The binder covered a mostly helical face of an HPt domain-containing protein from a Candidatus Rokubacteria bacterium, a surface with a hydrophobic middle and a charged rim. The binder itself was a 74-residue minibinder. All structures and binding effects here are model predictions, and experiments might show something different.

Target sequence: MAEQDVDGECPIDLESAREYAGDDEALLCELFAVFLREARGHVTALRDAFRAGRAGDVMDLAHTLKGSLRLLGAPATALLAEQLEIGGRSSQLEGLGPVVEQFDREMARLFQWVETRLTTPAPGKTIAPETA

Starting binder sequence: SEEELIRRFRRTARRIVKLDEELKDISEEDFEEAFEEAVDEWRRENPGDDDVDVSDLAKMILRFVDKAEKKARR

The binder's helix 3 ran across the target's L27, L31 and V34 and on toward its H63 and T64, while helix 1 lay against the target's Y20 and L71. Every mutation below was made in the binder, on the running best at the time.

## Trial 1

Once R15->P + K59->L was introduced, the predicted interaction with the target was severely undermined. The binder's R15 had rested against target Y20 and G22, and proline kept no stable contact. L59 only grazed target V34 and E38, although it removed a positive charge near target R37. Proline inside a helix lacks a backbone hydrogen-bond donor, so I suspect it disturbed helix 1, but the two effects could not be separated.

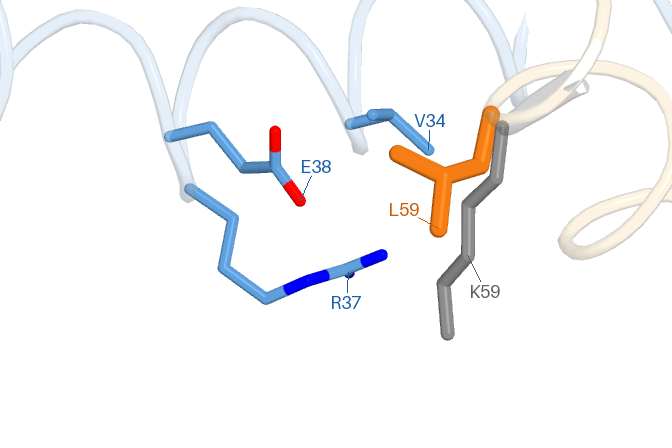
K59->L near target V34, R37 and E38, with the old side chain gray, the new one orange and target residues blue. Only one of the repeated predictions is pictured each time, with dashes for its possible hydrogen bonds; the discussion ignores those that don't recur across predictions.

## Trial 2

The computed effect of D20->S + R73->S was favorable for binding. The binder's loop residue D20 gave up its salt bridge to target R70, which paired with binder E69 instead. Serine at 73 removed a positive charge close to target R89, and binder E22 no longer sat near target E82. Relief of like-charge repulsion may explain the gain. This design became the running best.

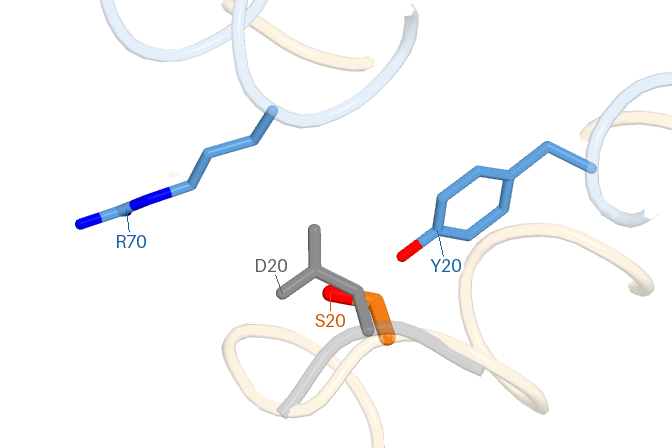
D20->S beside target Y20 and R70.

## Trial 3

Under E69->G + K70->R, the modelled interface became stronger. Near the end of helix 3, the binder's K70 had simply leaned on target H63. Arginine kept that packing and added a salt bridge to target D60 and hydrogen bonds with target D60, H63 and T64, as its broad guanidinium group is well suited to do. Glycine at 69 surrendered the bridge to target R70 and only brushed target H63. Either mutation could have contributed, and both were carried forward in the new running best.

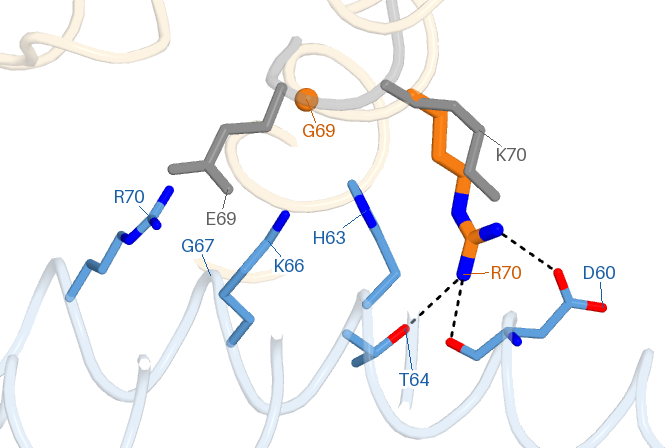
E69->G + K70->R with target D60, H63, T64, K66, G67 and R70.

## Trial 4

With R8->H + A58->K in place, predicted binding was badly weakened. The binder's R8 had formed a salt bridge with target D24, and its A58 had sat against target E30 and L31. The variant could not be placed reliably on the target, so its contacts are unknown. A long, charged lysine may have fitted poorly where a methyl group had met leucine. The running best stood.

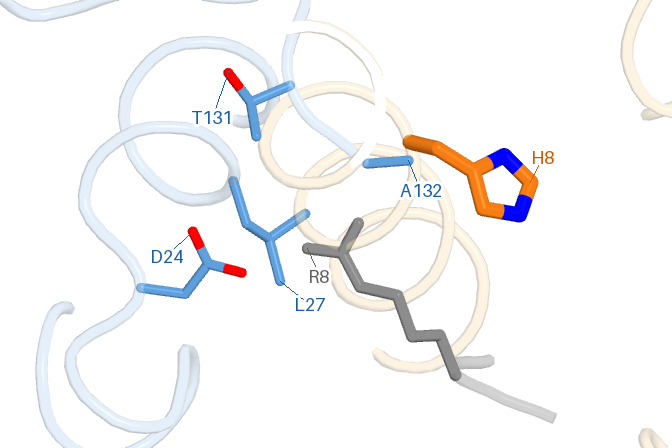
R8->H, laid onto the earlier design's pose, with target D24, L27, T131 and A132.

## Trial 5

S55->W + G69->L was predicted to be strongly unfavorable for binding. Both small helix 3 residues had hardly reached the target. Tryptophan now lay on target A33, V34 and R37, and leucine on target H63. The added packing does not explain the loss, though bulk at either site might have kept the helix from seating well. The pair was dropped.

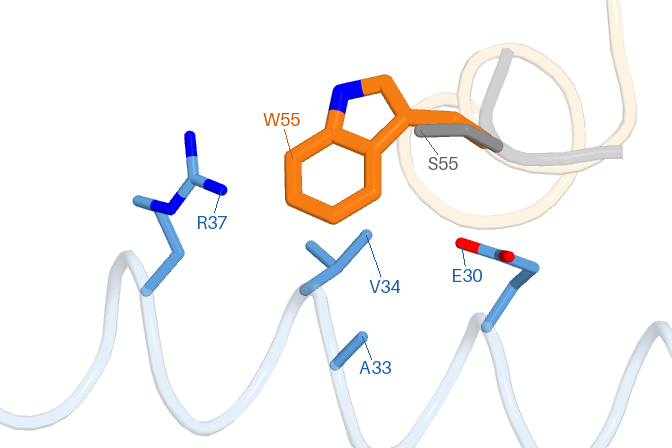
S55->W beside target E30, A33, V34 and R37.

## Trial 6

Under I61->V + D66->Y, the computed interface became much weaker. Shortening the binder's I61 kept its contact with target L31 but lost target L27. Tyrosine at 66 still touched target T64, yet lacked the hydrogen bonds that aspartate had made with target H63 and T64. The binder's R70 also lost hydrogen bonds to target D60 and T64, suggesting that the damage spread through the polar network. Neither mutation was kept.

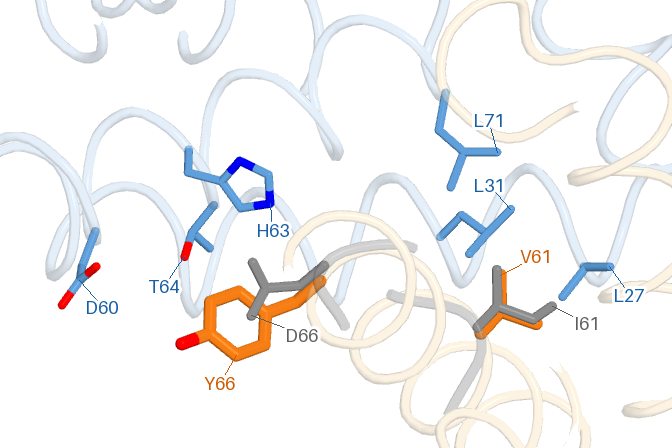
I61->V + D66->Y with target L27, L31, D60, H63, T64 and L71.

## Trial 7

After V54->L + K71->L, the predicted interaction was essentially preserved. Leucine at binder position 54 kept the contacts with target L27 and E30 and extended to A26. Position 71 had no lasting target contact with either side chain, and binder R70 lost its backbone hydrogen bond with target H63. The running best was unchanged.

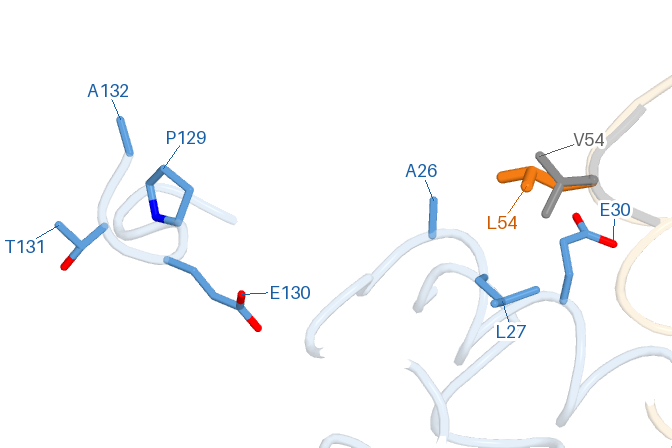
V54->L with target A26, L27, E30 and P129 to A132.

## Trial 8

The modelled effect of L19->S + R70->D was heavily unfavorable. In helix 1, serine exchanged the binder leucine's packing on target E19 for a hydrogen bond, while still touching target Y20. Aspartate at binder position 70 held on to target H63 but lost D60 and T64. An acid near target D60 would plausibly be repelled, and the loss of hydrophobic surface at 19 may have added to the cost. The variant was discarded.

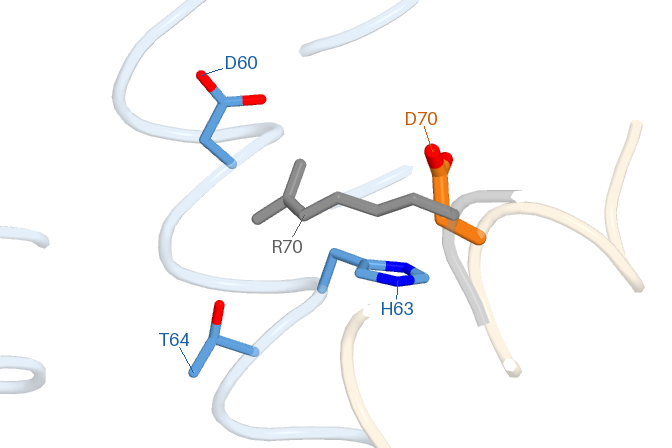
R70->D near target D60, H63 and T64.

## Trial 9

Under I16->V + R70->Y, the predicted interface became neither stronger nor weaker. The binder's V16 still met target Y20 and L71, although its I61 slipped off target L27. Tyrosine at 70 retained the contacts with target H63 and hydrogen-bonded to target D60. The arginine's salt bridge therefore seemed dispensable, but the running best stayed as it was.

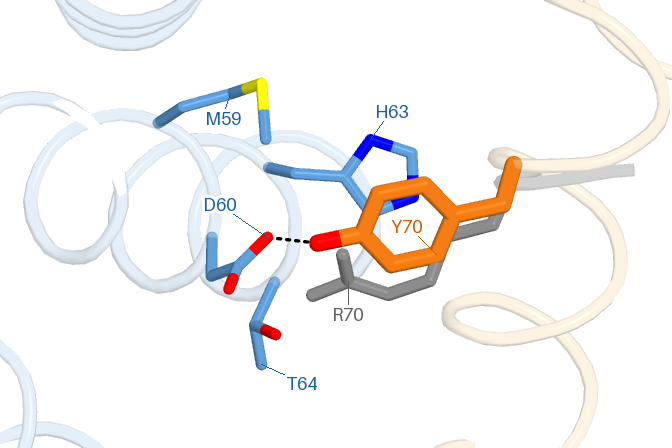
R70->Y with target M59, D60, H63 and T64.

## Trial 10

Once V54->L + S55->N was made, modelled binding remained about that of the running best. The binder's L54 again reached target A26, and N55 gained a hydrogen bond to target E30. Such a bond at the rim competes with water, which may be why it brought no clear gain. Neither mutation was adopted.

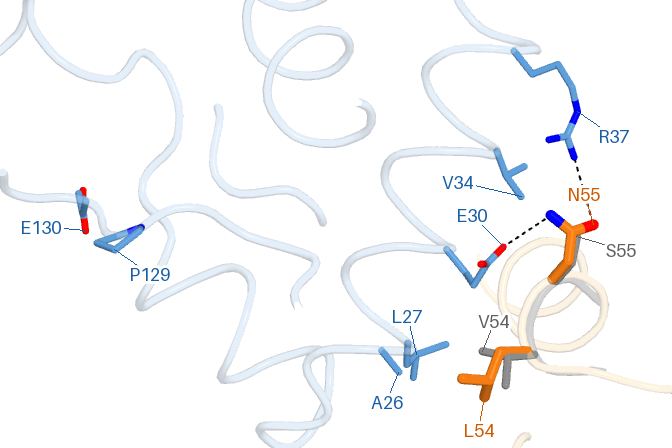
V54->L + S55->N with target A26, L27, E30, V34, R37, P129 and E130.

## Trial 11

S55->Y + R63->K came out neutral for predicted binding. The binder's Y55 spread over target E30, A33 and V34 and hydrogen-bonded to R37, while lysine at 63 lost the arginine's salt bridge to target E38. The gain and loss may have cancelled, or both may have been minor. An aromatic ring could evidently fit at 55, which shifted some suspicion in trial 5 toward G69->L. The running best was retained.

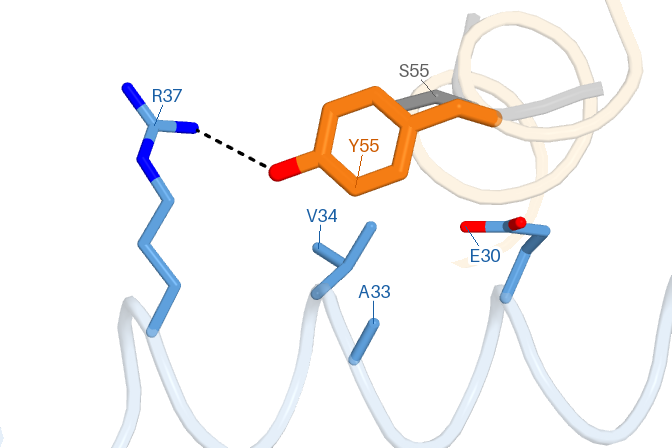
S55->Y beside target E30, A33, V34 and R37.

## Trial 12

Under L19->V + E22->I, the computed interface became weaker. The binder's V19 still touched target E19 and Y20. In the running best, binder loop residue E22 formed salt bridges with target K66 and R70, whereas isoleucine merely rested against that arginine. Losing an acid beside this basic patch is the more obvious explanation, though the smaller residue at 19 may have shared the blame. The pair was rejected.

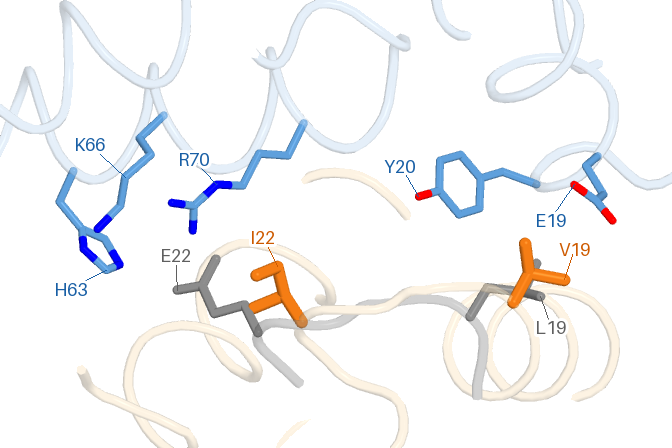
L19->V + E22->I with target E19, Y20, H63, K66 and R70.

## Trial 13

With R8->Q + S55->R, the predicted interaction held at about the same level. The binder's Q8 lost the salt bridge to target D24 and only skimmed it. Its R55 gained a bridge to target E30, but also brought positive charge near target R37. Since the D24 bridge could be given up here, A58->K looked the likelier culprit in trial 4. Nothing was carried forward.

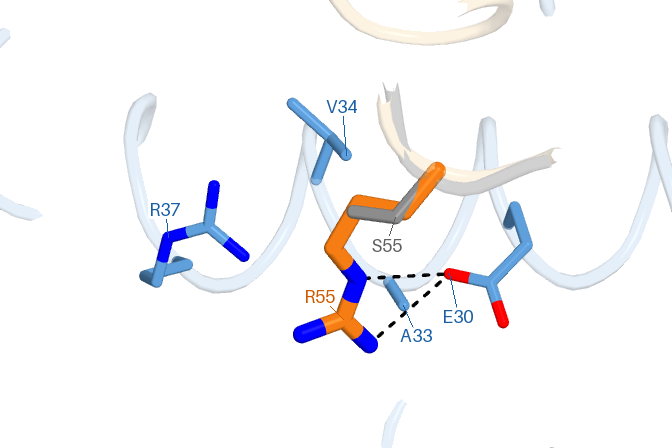
S55->R beside target E30, A33, V34 and R37.

## Trial 14

The computed effect of L57->M + R70->Q was neutral. Methionine at binder position 57 covered target L27 as leucine had. Glutamine at 70 kept only the packing and backbone hydrogen bond with target H63, the same contacts as aspartate in trial 8. That comparison pointed to the negative charge, or to L19->S, as the earlier problem, more than to the missing arginine contacts. The running best remained in place.

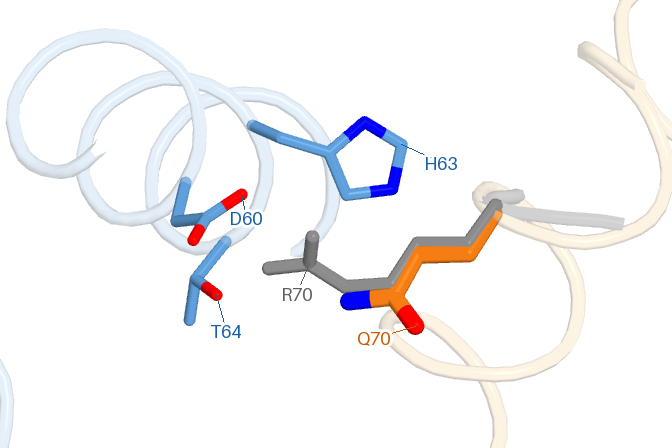
R70->Q near target D60, H63 and T64.

## Trial 15

Under A58->I + R63->H, the modelled interface became far weaker. Isoleucine at binder position 58 added contacts with target L27 and V34, but binder K59 came off V34 and binder I61 off target L31. Histidine at 63 lost the bridge to target E38, a loss tolerated in trial 11. I would infer that the branched residue at 58 wedged the helix away from the target. Both mutations were set aside.

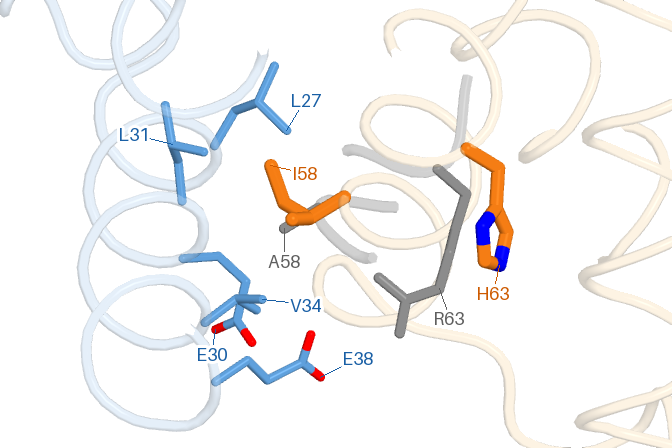
A58->I + R63->H with target L27, E30, L31, V34 and E38.

## Trial 16

Once R15->L + V54->L was introduced, predicted binding was largely preserved. The binder's L15 made only glancing contact with target E19, Y20 and G22, and its L54 again extended to target A26. Close packing at 15 thus seemed unnecessary, so the loss in trial 1 more probably came from proline itself or from K59->L. The running best did not change.

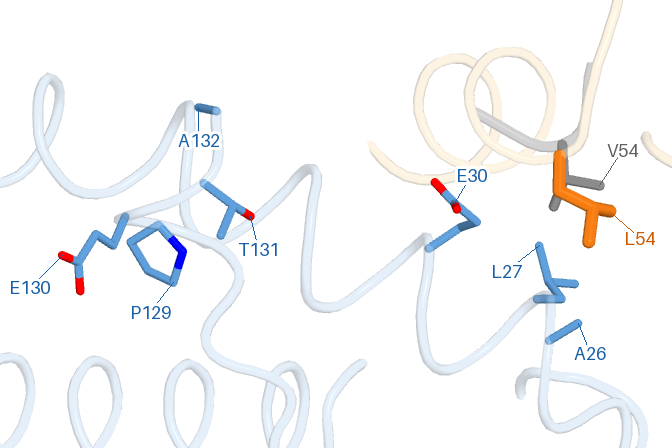
V54->L near target A26, L27, E30 and P129 to A132.

## Trial 17

I61->H + D66->N was computed to be unfavorable for binding. The more polar histidine at binder position 61 kept target L27 but lost L31. Asparagine at 66 hydrogen-bonded to target H63 but let go of T64, and binder R70 lost hydrogen bonds to target D60 and T64, as in trial 6. Both trials changed 61 and 66 together, so their shares remained unresolved. The variant was not kept.

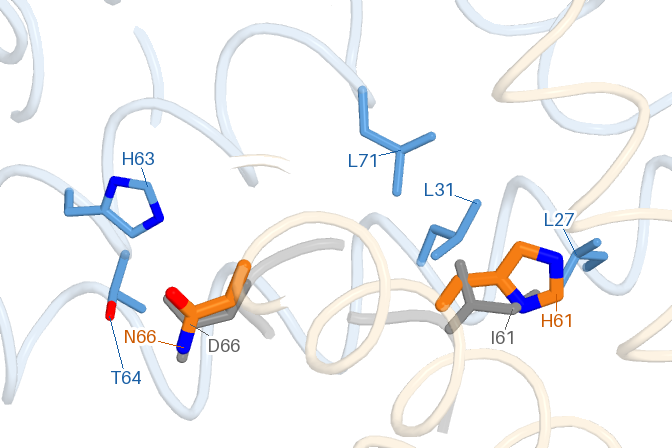
I61->H + D66->N with target L27, L31, H63, T64 and L71.

## What this target wants

The best design overall came from trial 3 and carried D20->S + E69->G + K70->R + R73->S. It was predicted to bind far better than the starting design, with a confidently modelled interface.

Final binder sequence: SEEELIRRFRRTARRIVKLSEELKDISEEDFEEAFEEAVDEWRRENPGDDDVDVSDLAKMILRFVDKAGRKASR

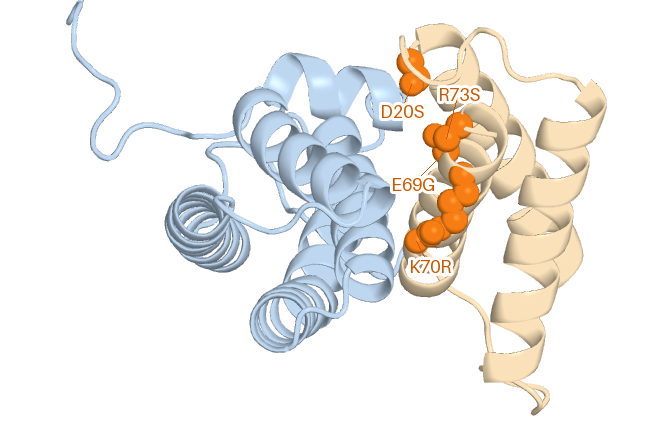
The final complex, with the target pale blue, the binder pale orange and side chains that differ from the start as orange spheres.

Because mutations came in pairs, the lessons for single positions are inferences. The predictions favored a closely seated helix 3, with a small alanine at binder position 58 and isoleucine at 61 against target L27 and L31. Binder L62 and V65 also packed at the interface but were never varied. In helix 1, they favored keeping leucine at 19 against target Y20, with isoleucine or valine at 16.

Around that core, the predictions favored aspartate at binder position 66 for target H63 and T64, and glutamate at 22 for target K66 and R70. Binder position 70 was well served by arginine facing target D60, though tyrosine and glutamine did about as well. Serines at 20 and 73 and glycine at 69 accompanied the gains. Positions 8, 15, 54, 55, 57 and 63 each accepted some substitution without predicted benefit.

The predictions argued against bulk at binder position 58, proline in helix 1, an acid at 70 and, more tentatively, leucine at 69 or tryptophan at 55. Extra contacts alone did not improve predicted binding, and the designs that fared best kept the central fit intact while matching charges around its edge.